Tuning a nanobody against a fungal CoA-binding domain

How does a binder hold a surface where greasy side chains lie among glycine-rich loops? Nonpolar groups need a close fit, while exposed backbone needs hydrogen-bond partners to replace the water it gives up. Here that problem is posed by a CoA-binding domain-containing protein from Agaricomycotina, and the binder is a nanobody.

Target sequence: MQAAQQKTFLSAPKFAVIGASKDQSKWGTKVLQWYIERDLSVTPVHPKESELEGIAAVKDISEIPDLSNTSVSLITNPAITLNILKSLKEKDISPNALWLQPGVADQTVIDYLNESGLEEKAVFGGPCILVLGDGVRKSLL

Starting nanobody: QVQLQESGGGLVQAGGSLRLSCAVSGITFRSLAMYWYRQAPGKQRELVAIIGSSGITYYADSAKGRFTISRDNTKNTVYLQMDNLKPEDTAVYYCNAMNLDSPYWGQGTQVTVSS

This is the structural model for those sequences.
């Protein structure tokens, strides 16, 4: 039940986080910190901040360098998440994999993942990388 | 106020079964991912099972094949059916709901499995 998607996600050489901010209490910031603490290559995406957690940010998912080799964590409300997913199709771009944290995918987002075929490379609906990520990484060794 | 209330714990003989319930109020239940954790004395809290809003499930290795997580959106309740219980399953079991704001935790229910 998404075990293959979790492995595919964490096998990527690069990562990105959409939904981090300067607020240390927010889940997006905690996910960004999770990558940093493990020395994983991570790029924050933020529409206004030029830097988060000491790392240069890009403004949009389309600006992530080498996106096809980058797995993207999403910690955004469902409306924003839906727009991001639709933009992938509109721009004909695709990340290596997606991880939608708990609360990111409402039924509309889930329906779109299925209709678009993105569900094949997406973790969504319940799994949290802060809970499962280390176990998955260990299984890749 | 968001409230998670576990029930169904107790004392059971090894090989027996228990069904835990977690009733959720104060928040839209059908959009939540629901988790069961457990914590034995002197150990770290560990994940047991997850059920997502869409019904997708995940089980820790210790729970696979013996435990079943389920949800009833009409009753705003998540369940953990525990079969073939072992003394190693003795712990306080917690339900947990996650969304973008914060995790919400129940108070826990004690499960004790005697040999």
């Amino acid at each position: 039940m998404q075990a293959a998607q979790q492995k595919t996600f964490l096998s990527a050489p690069k990562f990105a986080v959409i939904g981090a901010s300067k607020d240390q209490s927010k889940w997006g910031t905690k996910v960004l910190q999770w990558y940093i603490e493990r020395d994983l290559s991570v790029t924050p995406v933020h529409p206004k901040e030029s830097e988060l957690e000491g790392i240069a940010a890009v403004k949009d998912i389309s600006e992530i360098p080498d996106l096809s080799n980058t797995s993207v964590s999403l910690i955004t409300n469902p409306a924003i998440t839906l727009n991001i997913l639709k933009s992938l199709k509109e721009k004909d771009i695709s990340p290596n994999a997606l991880w939608l944290q708990p609360g990111v995918a409402d039924q509309t987002v889930i329906d779109y993942l299925n209709e678009s075929g993105l569900e094949e490379k997406a973790v969504f609906g319940g799994p949290c990388i802060l809970v499962l990520g280390d176990g998955v990484r260990k299984s890749l060794l | 106020q968001v409230q998670l209330q576990e029930s169904g714990g107790g004392l059971v003989q090894a090989g027996g079964s228990l069904r835990l319930s977690c009733a959720v109020s104060g928040i839209t239940f059908r959009s939540l991912a629901m988790y069961w954790y457990r914590q034995a004395p002197g150990k770290q809290r560990e994940l047991v099972a997850i059920i997502g809003s869409s019904g997708i499930t995940y089980y820790a290795d210790s729970a696979k094949g013996r435990f079943t997580i389920s949800r009833d959106n009409t009753k705003n309740t998540v369940y953990l059916q525990m079969d073939n219980l072992k003394p190693e399953d003795t712990a306080v079991y917690y339900c947990n709901a996650m969304n973008l704001d914060s995790p919400y935790w129940g108070q826990g229910t004690q499960v004790t499995v005697s040999s």

Every structure and every effect on binding described here is a computer prediction, not a measurement. Residues are numbered sequentially along each chain, without an antibody numbering scheme. Mutations are always in the binder, and each trial is compared with the baseline, the best design so far.

Q: Trial 1 changes Y to D at position 35, in CDR1, where the tyrosine hydrogen-bonds to the backbone of target G126. What is the predicted effect on binding?

A: Negative, and strongly so. No reliable pose emerges. Aspartate is probably too short to reach that backbone, and its charge is costly to bury.

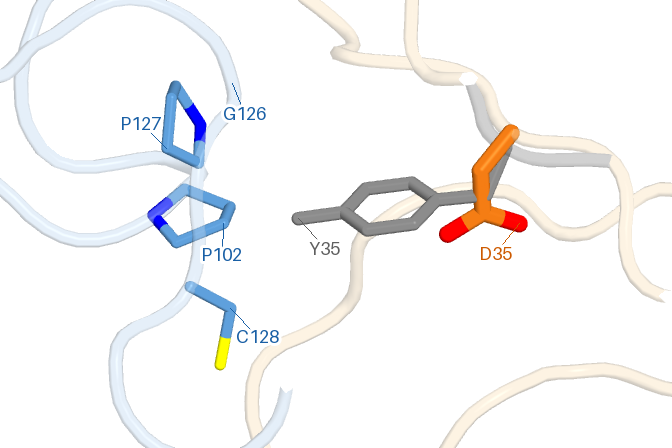
Y to D at position 35, overlaid on the baseline pose near target G126 and C128, with the old side chain gray, the new one orange and target residues blue. Dashes in these pictures mark polar contacts in a single prediction; the text follows the consensus of the predictions, so the two can differ.

Q: Trial 2 changes G to V at position 52 (CDR2), M to Y at 98 and L to V at 100 (both CDR3). The glycine grazes target G125 and G126, the methionine rests on W27 and C128, and the leucine on I75, N77 and G103. Does this undermine what the baseline does well?

A: Yes, predicted binding is far worse, with no dependable pose. All these mutations reshape side chains at the interface, so none can be singled out.

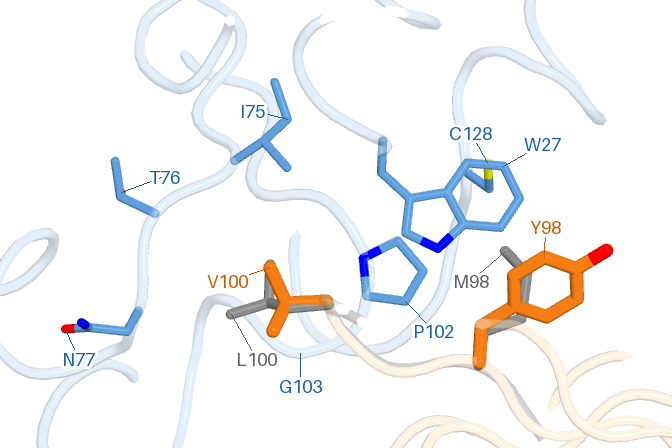
M to Y at 98 and L to V at 100, overlaid on the baseline pose near target W27, I75 and C128.

Q: Trial 3 changes Y to S at position 35 and L to N at 100, which contact the target's G126 backbone and its patch around I75, respectively. Could this cost the binder some grip?

A: Yes, the predicted grip loosens greatly, and the pose is uncertain. Serine likely lacks tyrosine's reach, and asparagine puts a polar amide where leucine offers a greasy surface.

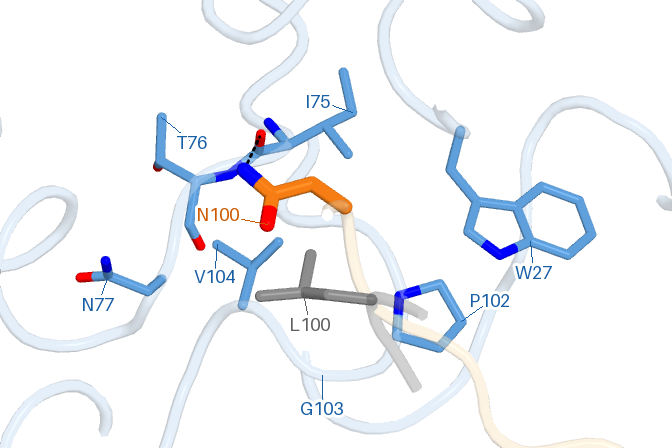
L to N at 100, with target I75, N77 and G103.

Q: Trial 4 changes P to E at position 103, in CDR3, where the proline lies against target W27. Does this give better affinity than the baseline?

A: Yes, better predicted affinity, and this becomes the baseline. Glutamate also lies against W27, so the contacts do not explain the gain. Removing proline's constraint may let the loop settle differently.

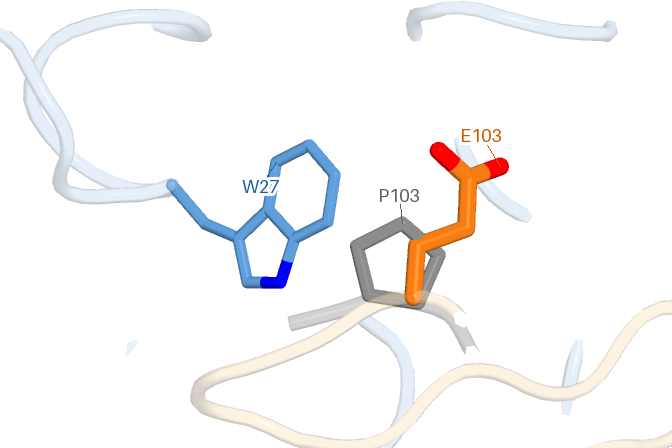
P to E at 103, with target W27.

Q: Trial 5 changes G to S at position 52, Y to W at 58 (CDR2) and L to Y at 100. The glycine skims target G125 and G126, and the tyrosine meets L132. The leucine contacts I75, T76, N77 and G103, and its backbone hydrogen-bonds to W27. What is the predicted effect?

A: Sharply negative, with no trustworthy pose. Every replacement is larger, so crowding is plausible, though its location is unknown.

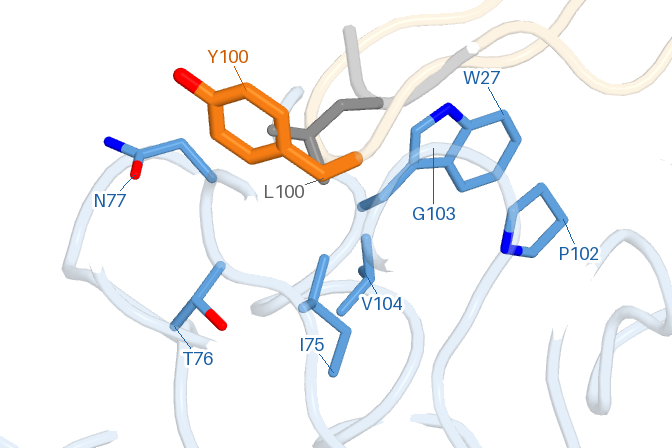
L to Y at 100, with target W27, I75 and N77.

Q: Trial 6 changes S to N at position 53 (CDR2), N to S at 99 and S to Y at 102 (both CDR3). Binder S53 brushes target A105 and G125, N99 makes a backbone hydrogen bond to target W27, and S102 grazes that tryptophan. Does this undermine the baseline's strengths?

A: No, it builds on them with a large predicted gain, and all three mutations enter the baseline. Binder N53 hydrogen-bonds to the target's A105 backbone and pairs backbone to backbone with G125, while S99 and Y102 touch the target only lightly. Binder Y35 adds a bond to the target's C128 backbone and packing on V131, although L100 loses its bond to W27. Better overall seating may be the reason, but no single mutation can take the credit.

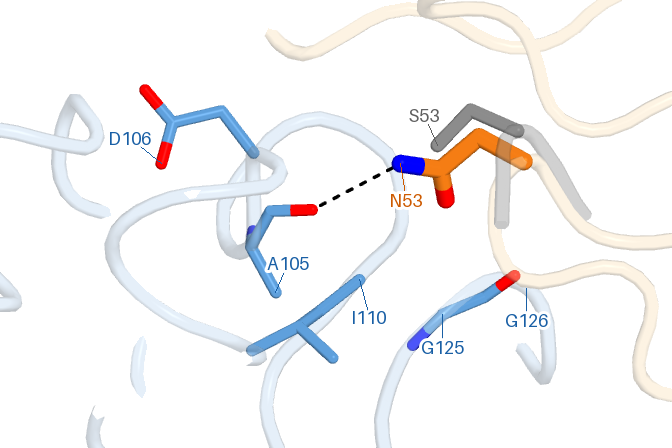
S to N at 53, with target A105 and G125.

Q: Trial 7 changes G to I at position 52, beside target G125 and G126, and Y to F at 58, which rests on target L132. Could the grip suffer?

A: Yes, the predicted grip loosens. Isoleucine presses on target G125, G126 and P127, phenylalanine meets target Q2 instead of L132, and binder N53 loses its bond to A105. The added bulk or the missing hydroxyl may shift CDR2.

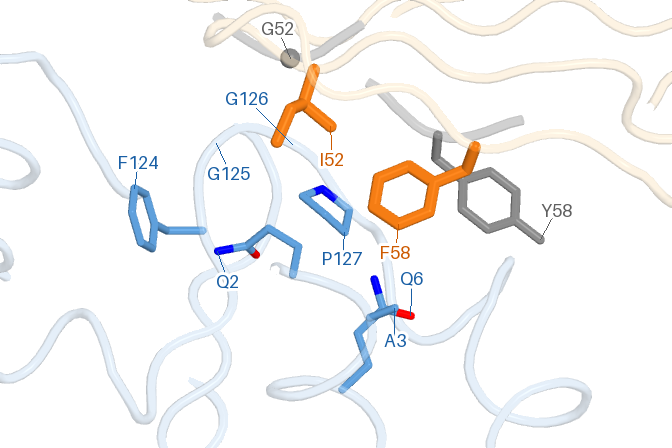
G to I at 52 and Y to F at 58, with target Q2 and G125 to P127.

Q: Trial 8 changes A to W at position 33 (CDR1), which sits against target G126, and L to Q at 100, on the target's I75 patch. Does affinity improve?

A: No, predicted affinity is far poorer, and no firm pose is found. Tryptophan may not fit alanine's space, and glutamine may be too polar for leucine's job.

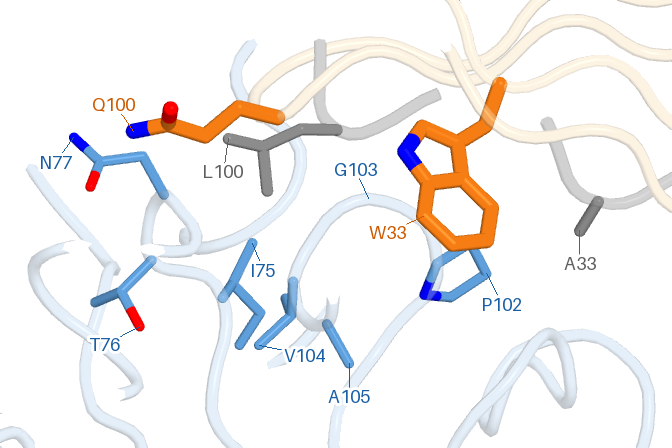
A to W at 33 and L to Q at 100, with target I75, N77 and G103.

Q: Trial 9 changes N to S at position 53, Y to N at 58 and Y to G at 102. The asparagine bonds to target A105 and G125, while the tyrosines rest on L132 and graze W27, respectively. What is the predicted effect?

A: Strongly negative. All the new residues make only faint contact, and binder Y35 loses target C128 and V131. Trimming these side chains together seems to unseat the binder.

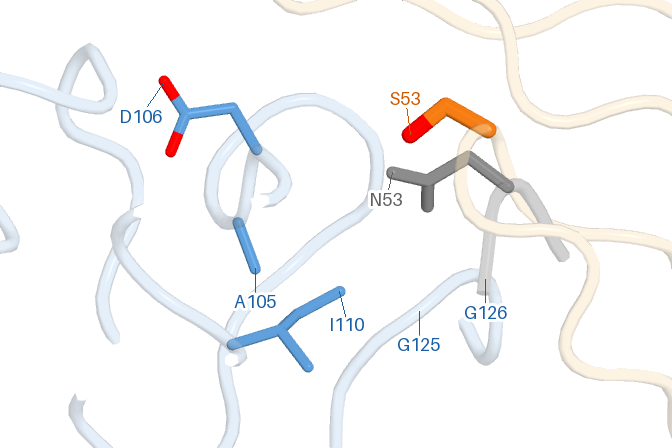
N to S at 53, with target A105 and G125.

Q: Trial 10 changes S to I at position 54, in CDR2, where serine lightly touches target I110, F124 and G125. Does this undermine the baseline?

A: Yes, predicted binding is worse. Isoleucine does pack against target I110, but binder N53 loses its backbone pairing with G125. The new greasy contact probably comes at the price of displacing the loop.

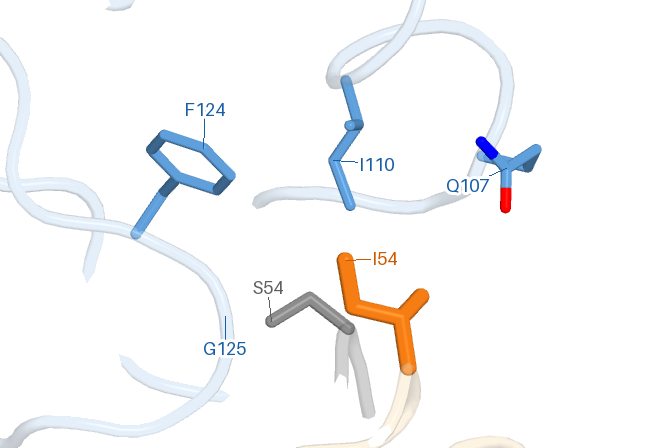
S to I at 54, with target I110, F124 and G125.

Q: Trial 11 changes only G to E at position 52, next to target G125 and G126. Could this weaken the grip?

A: Yes, the predicted grip is far looser. Glutamate packs on both glycines and hydrogen-bonds to the G126 backbone, yet binder A33 loses target G126, and Y35 loses C128 and V131. A side chain here seems to act as a wedge, which fits the poorer results of the other variants at 52.

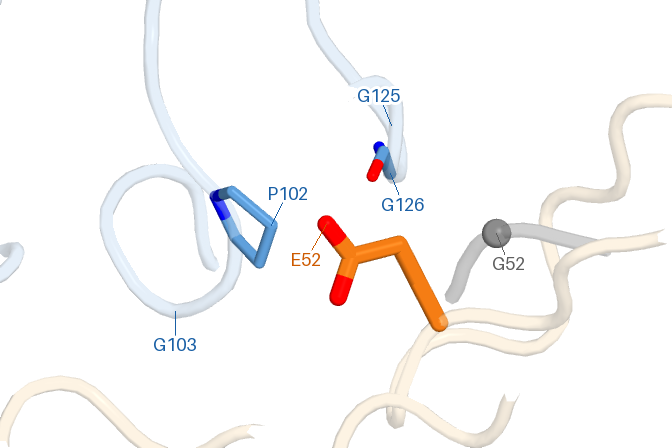
G to E at 52, with target G125 and G126.

Q: Trial 12 changes S to L at position 31 (CDR1), N to T at 53 and Y to G at 102. The serine has no consistent target contact, the asparagine bonds to target A105 and G125, and the tyrosine skims W27. Is affinity better?

A: No, it is predicted to be much poorer. Leucine finds no steady partner, threonine keeps the G125 pairing but not the A105 bond, and glycine still skims W27. Trial 9 also puts glycine at 102, so a floppier CDR3 is one unproven suspect.

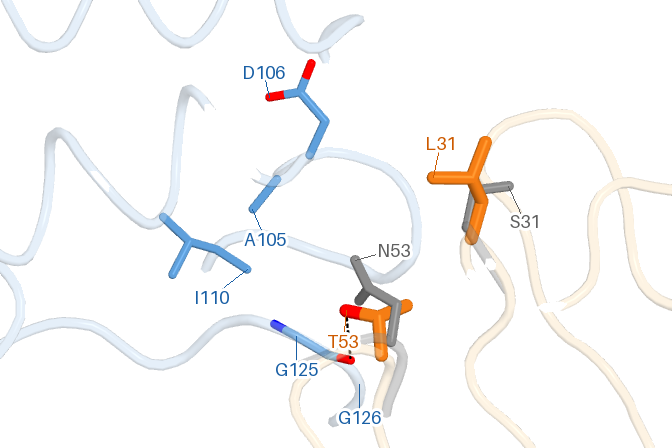
S to L at 31 and N to T at 53, with target A105 and G125.

Q: Trial 13 changes Y to W at position 35, L to H at 100 and E to F at 103. The tyrosine contacts target G126, C128 and V131, the leucine covers the I75 patch, and the glutamate rests on W27. What is the predicted effect?

A: Heavily negative, without a reliable pose. Tryptophan lacks tyrosine's hydroxyl and histidine is more polar than leucine, but their effects cannot be separated from the phenylalanine's.

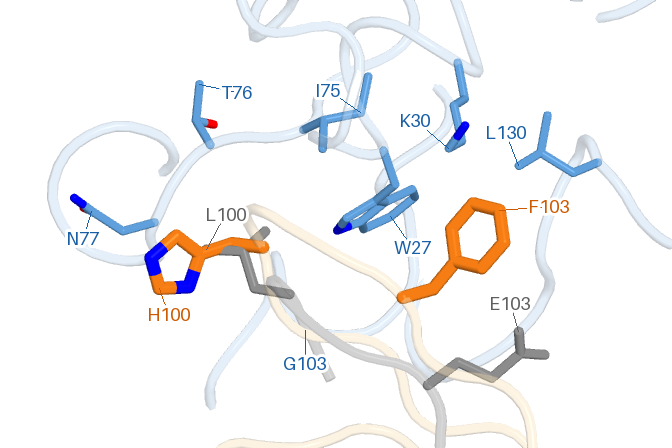
L to H at 100 and E to F at 103, with target W27, I75 and N77.

Q: Trial 14 changes A to E at position 33, G to Y at 52 and I to Y at 56 (CDR2). The alanine and glycine face target G126, and the isoleucine lies on M1 and Q2. Does this undermine the baseline's fit?

A: Yes, severely in the prediction, which settles on no clear pose. Larger side chains at 33 and 52 probably leave the target's glycine loop too little room.

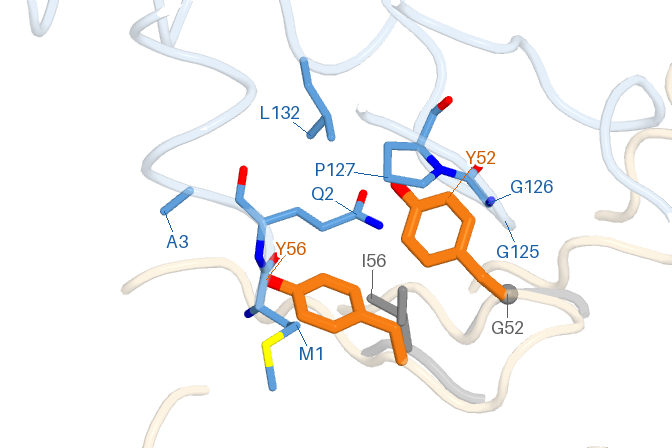
G to Y at 52 and I to Y at 56, overlaid on the baseline pose near target M1, Q2 and G126.

Q: Trial 15 changes I to V at position 50, in CDR2, where isoleucine packs against target L132. Could this cost some grip?

A: Yes, the predicted grip loosens sharply. Valine misses L132 and only grazes target G126, while binder Y35 loses C128 and V131. A new salt bridge from binder D101 to target K26 does not compensate. Isoleucine's extra carbon apparently helps seat the neighbouring contacts.

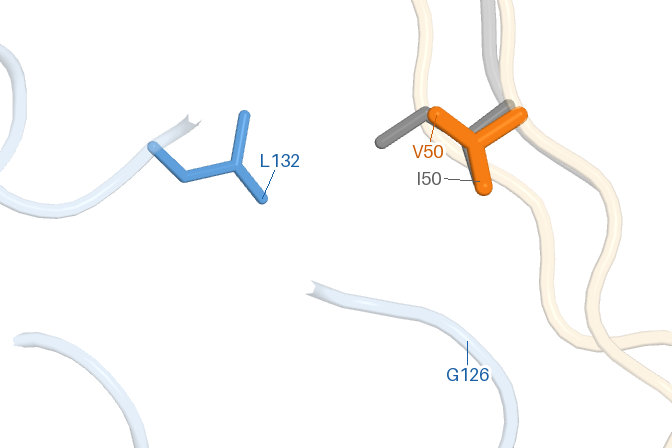
I to V at 50, with target G126 and L132.

Q: Trial 16 changes E to I at position 103, where glutamate lies against target W27. Does this improve affinity?

A: No, predicted affinity is poorer. Isoleucine packs on W27 too, so the contacts offer no explanation. Like proline, it is nonpolar, which hints that this position prefers a polar or more flexible residue.

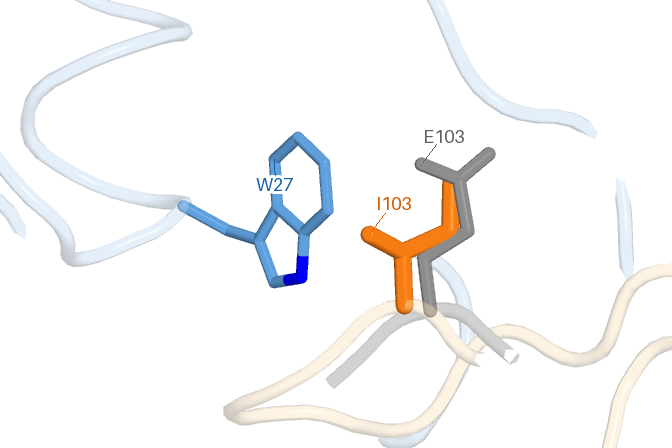
E to I at 103, with target W27.

Q: Trial 17 changes N to T at position 53, which bonds to target A105 and G125, and I to E at 56, which lies on target M1 and Q2. What is the predicted effect?

A: Positive, and both mutations are kept. Threonine retains the G125 backbone pairing without the A105 bond, and glutamate packs on M1. Binder I50 and Y58 also reach target M1, and D101 forms a salt bridge with target K26. These additions may explain the gain, though neither mutation is tested alone. Threonine at 53 is evidently tolerable, so it is unlikely to explain trial 12 by itself.

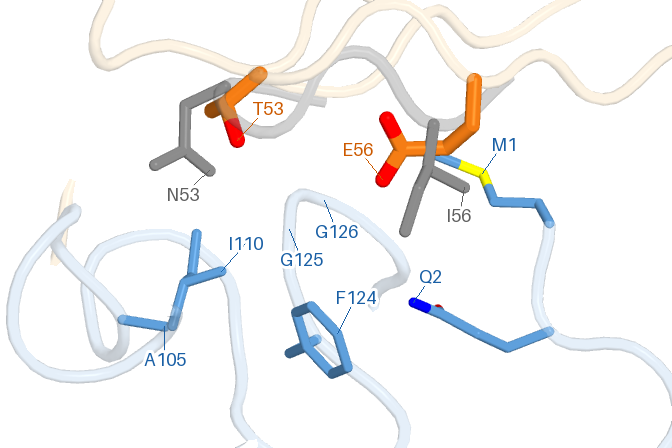
N to T at 53 and I to E at 56, with target M1, A105 and G125.

This design is the best overall, with a confidently modelled interface and far better predicted binding than the start. It carries T53, E56, S99, Y102 and E103.

Final nanobody: QVQLQESGGGLVQAGGSLRLSCAVSGITFRSLAMYWYRQAPGKQRELVAIIGTSGETYYADSAKGRFTISRDNTKNTVYLQMDNLKPEDTAVYYCNAMSLDYEYWGQGTQVTVSS

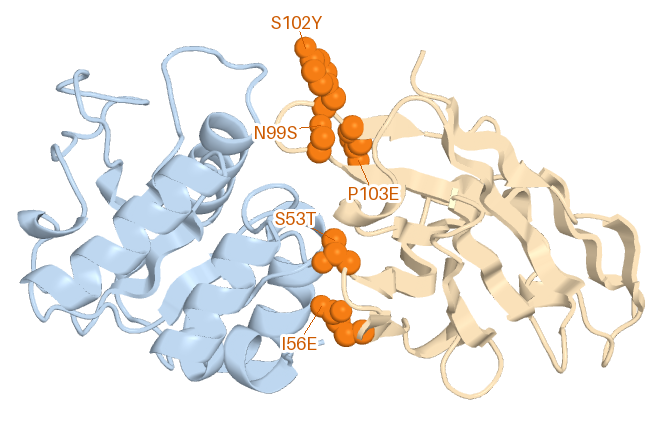
The final complex, with the target pale blue, the binder pale orange and side chains that differ from the start as orange spheres.

The predictions favor a binder that lies close against the target's G125 to C128 loop. That means small residues at binder positions 33 and 52, a tyrosine at 35 to hydrogen-bond with that backbone, and a residue at 53, such as threonine or asparagine, that keeps the backbone pairing with G125. Binder L47, I50 and Y58 supply nonpolar cover for target V131 and L132, and even valine at 50 falls short.

In CDR3, the predictions favor M98 against target W27 and C128, glutamate at 103 beside W27, and leucine at 100 on the I75 patch. Every variant replacing that leucine loses a reliable pose, although each carries other mutations too. Glutamate at 56 and the salt bridge from binder D101 to target K26 accompany the best result.

Avoid side chains at 52, isoleucine at 54 or 103, shortening at 35 or 50, and probably glycine at 102. On this target, a new contact is predicted to be a poor trade when it disturbs the hydrogen bonds to the G125 to C128 backbone.